Designing a minibinder against a YgjP-like metallopeptidase domain

The target is a YgjP-like metallopeptidase domain-containing protein from Candidatus Uhrbacteria, possibly just one domain of it: MMLHFLGRRYAVCPRTAFDERYIWLEGEACHIVTPVTQEEHVQRCVDRWVEREARVYLTQRVRALSQETSWHVKRVSFRRQSTIWGSCSSAKNLSLNLHLIHVDPLLIDYVLIHELAHTVEMNHSRAFWRLVGQYCPEYPQRKRELVRVHREIKEEANMV

The starting design is an 83-residue minibinder: MSRRRRARRRFRRKARESKRETRESVRENGLDGEFYILFDPDGNPLTAVSAFGPDFEEDFVELYEEYGISEEDAREYVRVIRE

Folding the sequences together gives this model.
């Protein structure tokens, strides 16, 4: 069982403990202490932990980038969508895919800057891409890397 | 002319304009990807979406339903986006 977290891979290492449940990353391992070490239970625990970490990380990162760009965001929400990295509503509400937590922070930043730019340009015109390029000049490369990394993570998860 | 029919025409026009603009700018910037603007029945932008797969129908329908658009209408709007 493997976890991809912020662009790094961790082997999930379960250990049984009575009445204790906590998770931490150290070296190349994702350590989990839980009363039940059945694989499905461990997977659910790791998934819940990853969701909590993703919400914290992405919220903090959006806040920092919003401040850096001076592009105002009204609200941040989170989804698990199979085909969408993110969206920005006309009311400046951002929705982010929790699966973003699996990729490198530079790729996460590209997605966040992209969605933040929609608070200024609700289109995909040349002007929109100029906004993205101001804060992420490597965005064509970041987009290609994001596609590649996502494919690799999905393929590794399906291998037996 | 019904309200639904007028809304469909406005949506189709906006969707076509957005797709042309997006495709031109994506090509100019050396990008490859799925970028969309979802419009409401009045032709106003509702949300900009960064997709990473071609099977986006269910995700887009879900988004439209959150804005109060019926499943029937949402599926029709998504079909237009695919065209």
């Amino acid at each position: 069982m493997m976890l991809h977290f912020l662009g790094r891979r961790y082997a999930v290492c379960p250990r049984t403990a009575f009445d204790e449940r906590y998770i931490w990353l150290e070296g190349e391992a994702c350590h989990i202490v839980t009363p039940v070490t059945q694989e499905e239970h461990v997977q659910r625990c790791v998934d819940r932990w990853v969701e909590r970490e993703a919400r914290v990380y992405l919220t903090q990162r959006v806040r920092a980038l919003s401040q850096e760009t001076s592009w105002h965001v009204k609200r941040v929400s989170f989804r698990r969508q199979s085909t969408i990295w993110g969206s920005c509503s006309s009311a400046k509400n951002l929705s982010l895919n929790l699966h973003l937590i699996h990729v490198d922070p530079l790729l996460i930043d590209y997605v966040l800057i992209h969605e933040l730019a929609h608070t200024v340009e609700m289109n995909h015109s040349r002007a929109f891409w100029r906004l993205v390029g101001q804060y992420c000049p490597e965005y064509p490369q970041r987009k290609r890397e994001l596609v590649r990394v996502h494919r690799e993570i999905k393929e590794e998860a399906n291998m037996v | 002319m019904s309200r639904r029919r007028r809304a469909r025409r406005r949506f189709r026009r906006k969707a076509r304009e957005s797709k042309r603009e997006t495709r031109e700018s994506v090509r100019e910037n050396g990008l490859d990807g799925e970028f969309y603007i979802l419009f409401d029945p009045d032709g106003n932008p509702l949300t900009a979406v960064s997709a990473f797969g071609p099977d986006f129908e269910e995700d887009f329908v879900e988004l439209y339903e959150e804005y109060g658009i019926s499943e029937e209408d949402a599926r029709e709007y998504v079909r237009v986006i695919r065209e």

The site centres on a strand of the target, Trp85 to Ser89, which pairs with the binder's second strand. Beside it runs a target helix carrying Tyr110, Val111, His114, Glu115 and His118. On one flank, the binder's first helix and first strand meet the target's loop from Met122 to Ser125 and the helical residues beyond it. On the other, the binder's second helix lies over the target's stretch from Arg79 to Ile84. The structures and outcomes here are all predictions, with no affinity measurements behind them. Each mutant is made from the incumbent, the best design so far, and compared with it.

Valine in place of Asp59, in the binder's second helix, leaves predicted binding about unchanged. The aspartate hydrogen-bonds to the target's Ser82 and Thr83 and rests against Gln81 and Ile84, whereas valine keeps only the Ile84 contact. Those hydrogen bonds may be worth little on balance, since an aspartate must give up water to make them. The starting design remains the incumbent.

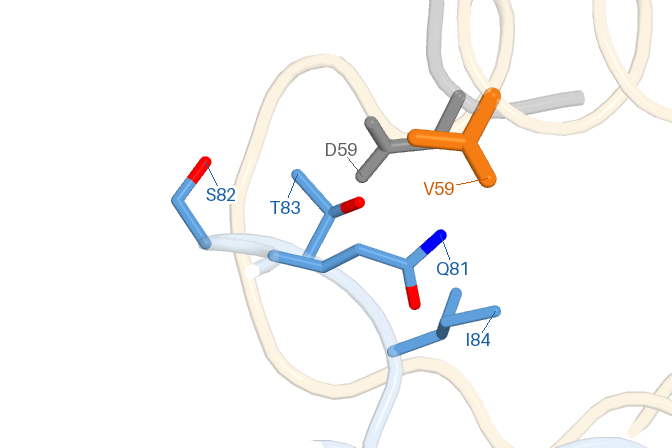
Valine (orange, the new side chain) in place of Asp59 (gray, the old one), with the target's Gln81, Ser82, Thr83 and Ile84 in blue. Each close-up shows one of several predicted models, with close polar atoms joined by dashes; the text follows the consensus of the predictions, so the two can differ.

Glutamine in place of Thr47, on the binder's second strand, is superior by the score. Threonine hydrogen-bonds to the backbone of the target's Cys88. The longer glutamine bonds to Ser87 instead and lies along Ser87, Cys88 and Ser89, while the binder's Val49 also comes against Ser87. Covering more of the partner strand while keeping a polar link probably explains the gain. The edit is carried forward.

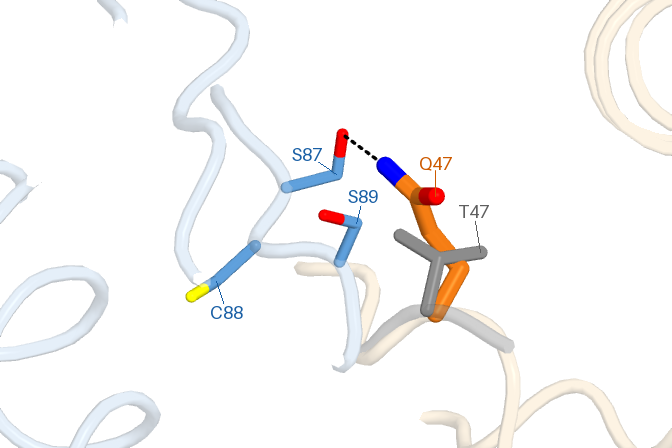
Glutamine in place of Thr47, with the target's Ser87, Cys88 and Ser89.

With leucine in place of Phe60, in the second helix, the mutant is about level with the incumbent. The phenyl ring sits against the target's Ile84, which leucine only grazes, and the binder's Phe56 picks up a contact with the target's Thr83. The ring therefore seems dispensable, but with nothing gained, Phe60 stays.

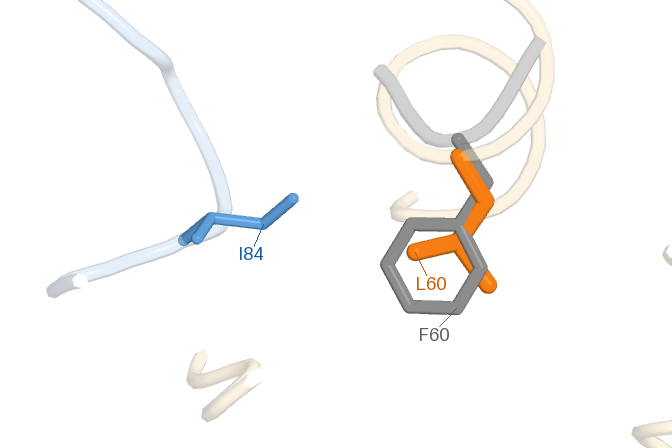
Leucine in place of Phe60, beside the target's Ile84.

Serine in place of Ile37, on the first strand, gives a far poorer predicted binder. Isoleucine fits against the target's Met122, Asn123 and His124, while the small, polar serine makes no lasting contact with the target. The likely cost is the loss of nonpolar cover over this loop, which a new contact between the binder's Ala48 and Met122 does not repay.

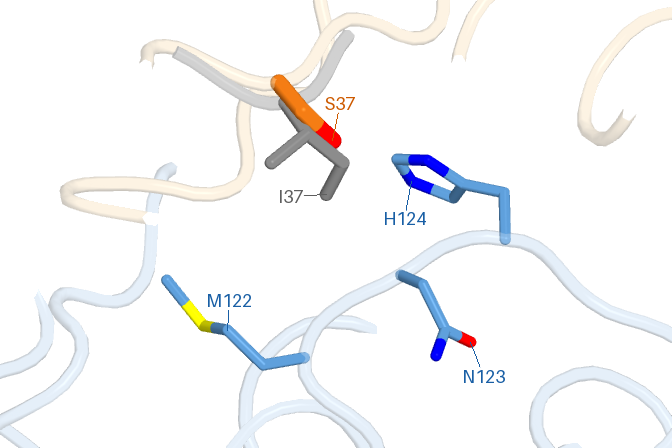
Serine in place of Ile37, with the target's Met122, Asn123 and His124.

Histidine in place of Ala48, on the second strand, is far inferior by the score. Both residues pair through the backbone with the target's Cys88 and touch His118. Histidine adds hydrogen bonds to the target's His118 and His124 and presses against Met122, which looks attractive locally. Elsewhere, however, the binder's Glu21, Asn29 and Ile37 lose their packing against the target's Ser125, Tyr139 and Asn123, respectively. The ring may be too large for the space, shifting the surrounding interface, and Ala48 is retained.

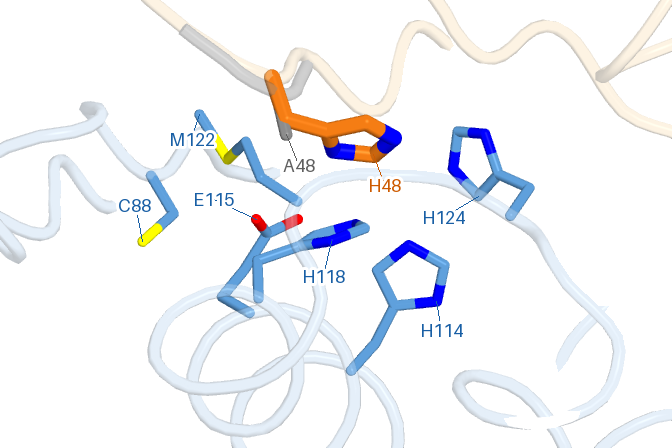
Histidine in place of Ala48, among the target's Cys88, His114, Glu115, His118, Met122 and His124.

Aspartate in place of Gly30, in the loop after the first helix, makes no appreciable difference to predicted binding. The backbone hydrogen bond to the target's Arg144 persists, and the carboxylate adds a salt bridge to the same arginine. Competition from water may leave that ion pair with little net value. The edit is not kept.

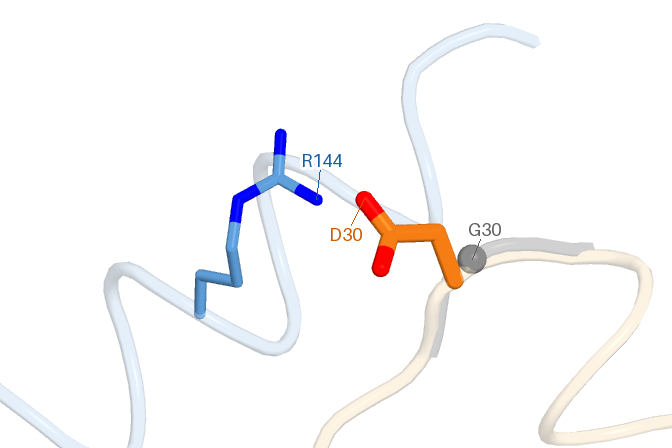
Aspartate in place of Gly30, beside the target's Arg144.

The mutant with leucine in place of Ile37 is expected to be a weaker binder. Of the target's Met122, Asn123 and His124, leucine reaches only the methionine. The binder's Pro45 also comes away from Met122, and its Asp32 loses a backbone hydrogen bond to the target's Lys143. Since leucine matches isoleucine in size and is similarly nonpolar, the position of the branch appears to matter. Ile37 stays.

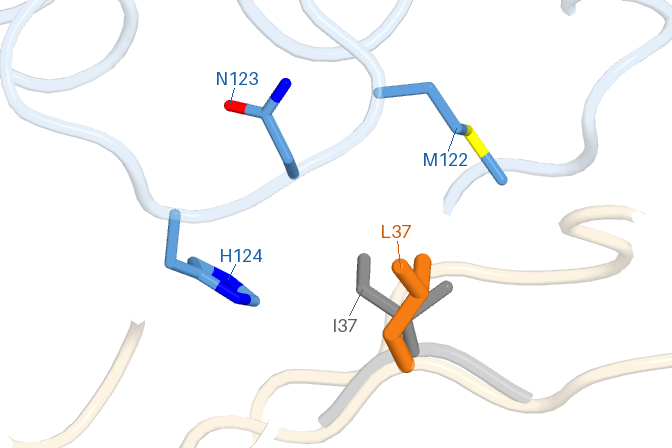
Leucine in place of Ile37, with the target's Met122, Asn123 and His124.

Valine in place of Phe52, in the loop following the second strand, yields a poorer predicted binder. The backbone hydrogen bond to the target's Thr83 survives, as does packing against Thr83, Trp85 and His150, but valine trades Ser82 and Ile84 for Leu146 and Val147. The broad ring probably spans the gap between the target's loop and helix better, and it is retained.

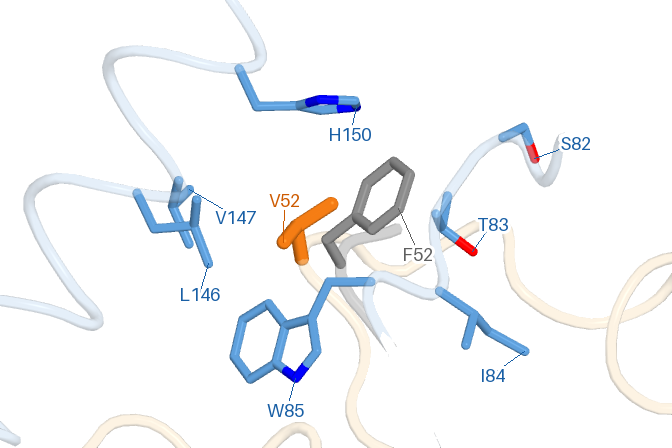
Valine in place of Phe52, with the target's Ser82 to Trp85, Leu146, Val147 and His150.

Methionine in place of Ser50, on the second strand, yields a better predicted binder. Backbone pairing with the target's Trp85 and Gly86 is preserved. Serine's hydrogen bonds to the target's His114 and Glu115 are gone, and methionine instead settles among Trp85, Tyr110, Val111 and His114. This suggests a largely nonpolar pocket that serine leaves underfilled and a long, flexible side chain can occupy. The incumbent now carries Gln47 and Met50.

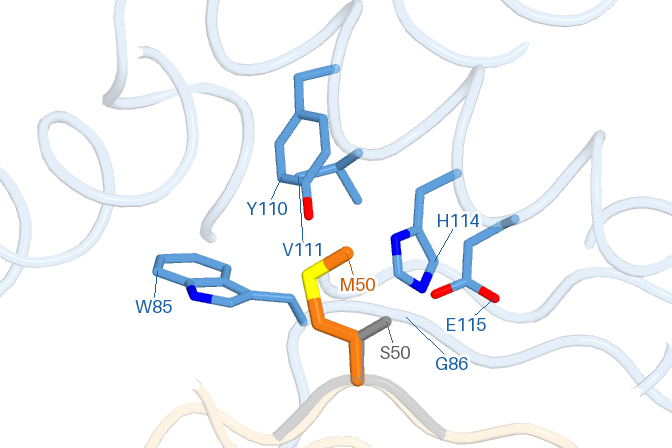
Methionine in place of Ser50, with the target's Trp85, Gly86, Tyr110, Val111, His114 and Glu115.

With tyrosine in place of Phe60, the design is expected to be a much weaker binder. Both rings lie against the target's Ile84, so the contacts do not explain the drop. Given that leucine is tolerated here, one possibility is that the added hydroxyl lands somewhere that suits only nonpolar atoms. The edit is dropped.

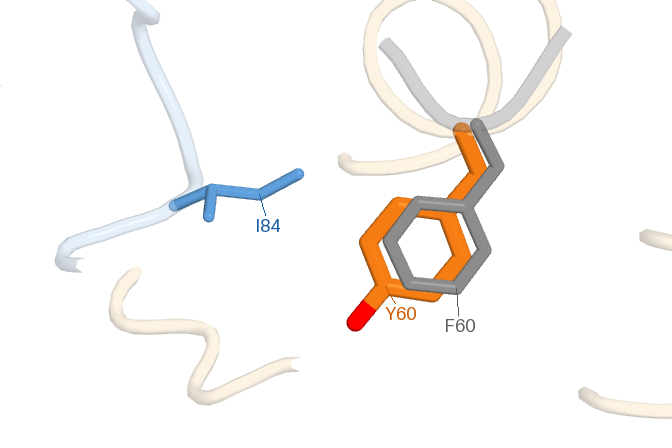
Tyrosine in place of Phe60, beside the target's Ile84.

Tyrosine in place of Gly30 is inferior by the score. In this incumbent the glycine only brushes the target's Arg144, and tyrosine does no more, so the contacts offer no clear reason. The neutral result with aspartate argues against a strict need for glycine; perhaps the loop accommodates a bulky ring poorly. Gly30 remains.

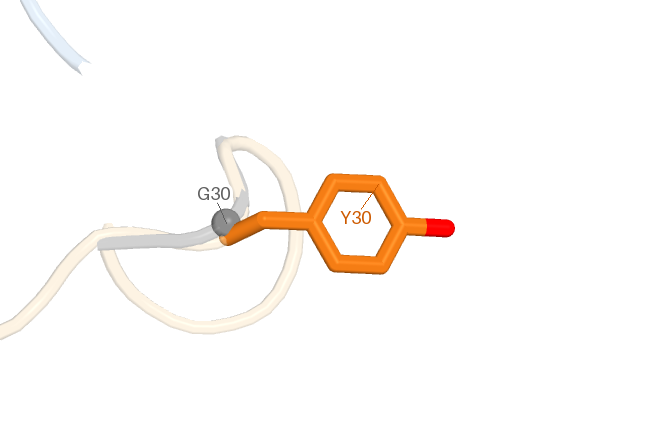
Tyrosine in place of Gly30, with no target residue near enough to be drawn.

Leucine in place of Ile37, now in a binder carrying Met50, again gives a poorer predicted binder. Once more the side chain keeps the target's Met122 but loses Asn123 and His124, and the binder's Pro45 leaves Met122, although its Ala48 gains that contact. The same result in two backgrounds strengthens the inference that this loop prefers the shape of isoleucine.

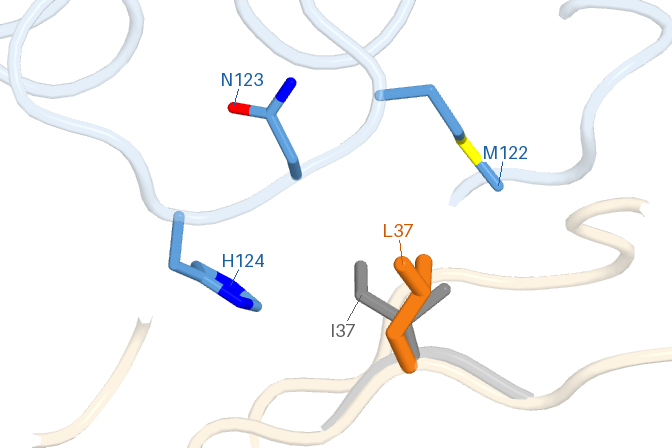
Leucine in place of Ile37, alongside the target's Met122, Asn123 and His124.

Proline in place of Met50 is far inferior by the score. Methionine both pairs with the target's Trp85 and Gly86 and fills the adjoining pocket, whereas the proline mutant cannot be placed on the target reliably, so its contacts are unknown. Proline lacks an amide hydrogen and fits poorly within a strand, making disrupted pairing a plausible cause. Met50 stays.

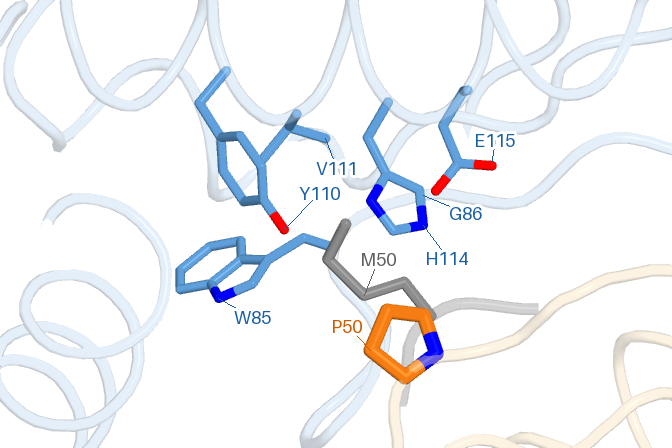
Proline in place of Met50, with the target's Trp85, Gly86, Tyr110, Val111, His114 and Glu115.

Leucine in place of Glu62, in the second helix, is expected to bind about as well as the incumbent. Neither side chain engages the target consistently, which probably explains why removing the charge matters so little. The incumbent stands.

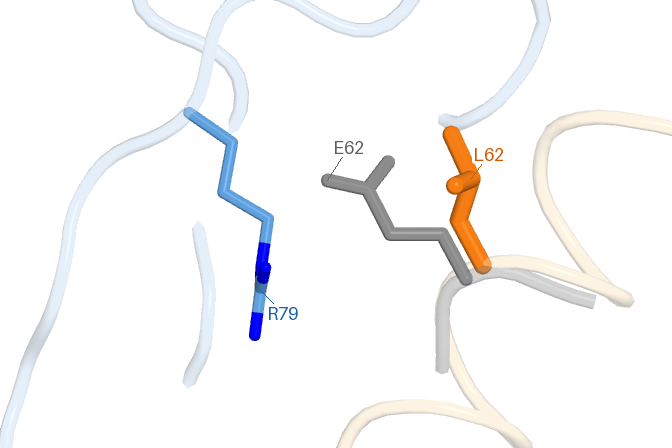
Leucine in place of Glu62, with the target's Arg79.

With threonine in place of Ser25, in the first helix, the design is expected to be a stronger binder. Threonine keeps serine's hydrogen bonds to the target's Trp129 and the backbone of His124, and adds packing against Ser125 and Trp129. Nearby, the binder's Thr22 gains a hydrogen bond to His124, and its Glu24 forms a salt bridge with the target's Arg126. The extra methyl group seems to seat the helix more snugly without sacrificing the hydroxyl. Thr25 joins the incumbent.

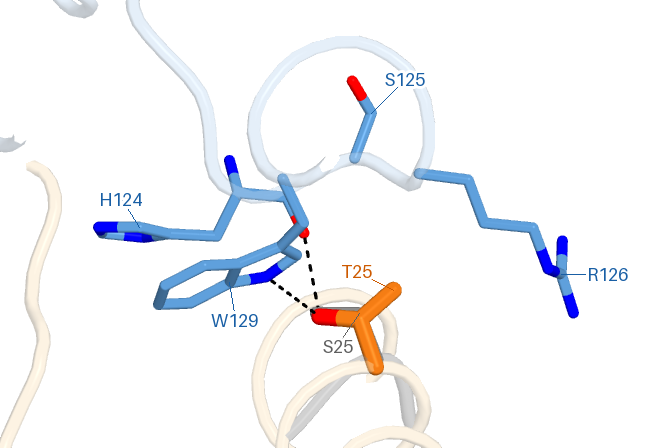
Threonine in place of Ser25, with the target's His124, Ser125, Arg126 and Trp129.

Tyrosine in place of Phe56, in the second helix, is roughly equal to the incumbent by the score. Either ring makes only glancing contact with the target's Thr83, and the hydroxyl finds no partner on the target. The edit is not taken up.

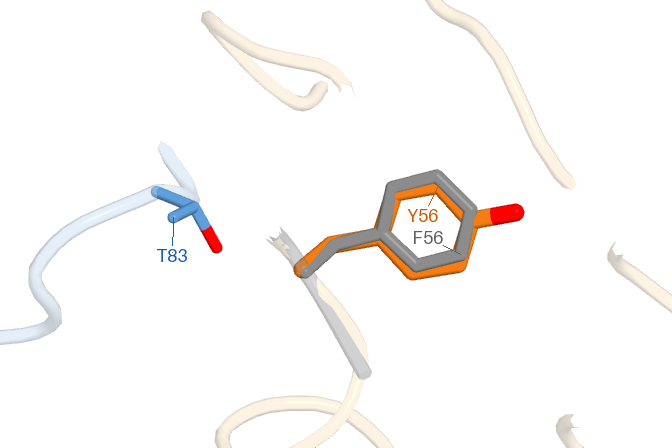
Tyrosine in place of Phe56, beside the target's Thr83.

Serine in place of Asp40, in the loop between the binder's strands, leaves predicted binding much as it is. Neither residue holds a contact with the target, and the loop apparently accepts either small polar side chain. Asp40 is retained.

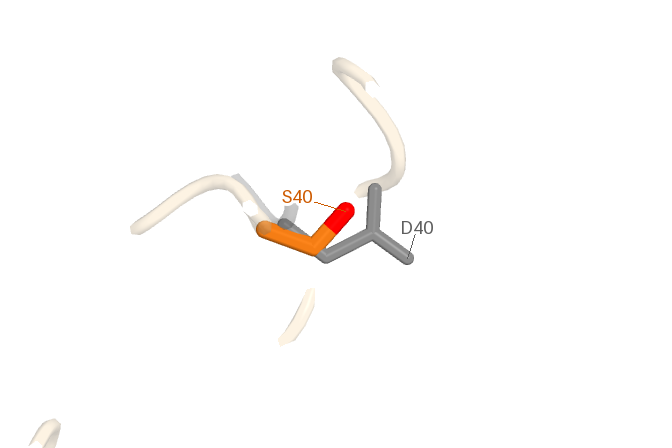
Serine in place of Asp40, with no target residue close enough to show.

The best design overall has threonine in place of Ser25, glutamine in place of Thr47 and methionine in place of Ser50. It is a far better predicted binder than the starting design, and its interface is modelled with confidence.

Its sequence is: MSRRRRARRRFRRKARESKRETRETVRENGLDGEFYILFDPDGNPLQAVMAFGPDFEEDFVELYEEYGISEEDAREYVRVIRE

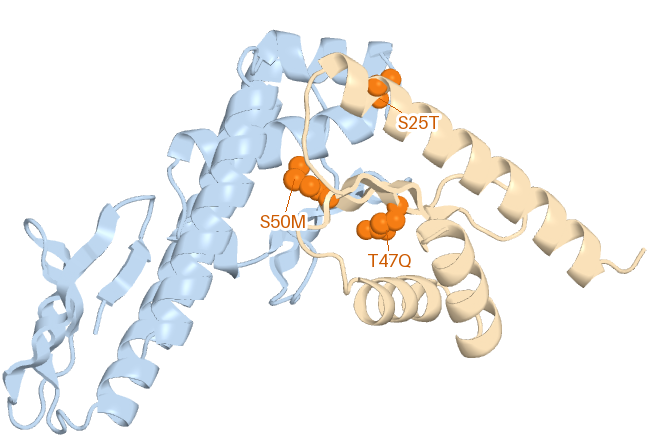
The whole final complex, with the target in pale blue, the binder in pale orange and the side chains that differ from the start as orange spheres.

For this target, the predictions favor a binder strand that pairs through its backbone with the target's Trp85 to Ser90 and carries side chains sized to their surroundings. That means a long polar glutamine at binder position 47, a small alanine at 48, and a flexible, nonpolar methionine at 50 for the pocket formed by the target's Trp85, Tyr110, Val111 and His114. On the flanks they favor the binder's isoleucine at 37 against the target's Asn123 and His124, its phenylalanine at 52 against Trp85 and His150, and its threonine at 25, which offers Trp129 both a hydrogen bond and packing. The binder's Leu31 and Phe35 also lie in the interface, though no mutant tests them.

The predictions argue against proline at binder position 50, histidine at 48, serine or leucine at 37, valine at 52, and tyrosine at 30 or 60. They are largely indifferent to the charge changes tried at 30, 40, 59 and 62. What they favor most consistently is added packing that preserves the backbone pairing and does not crowd the neighbouring contacts.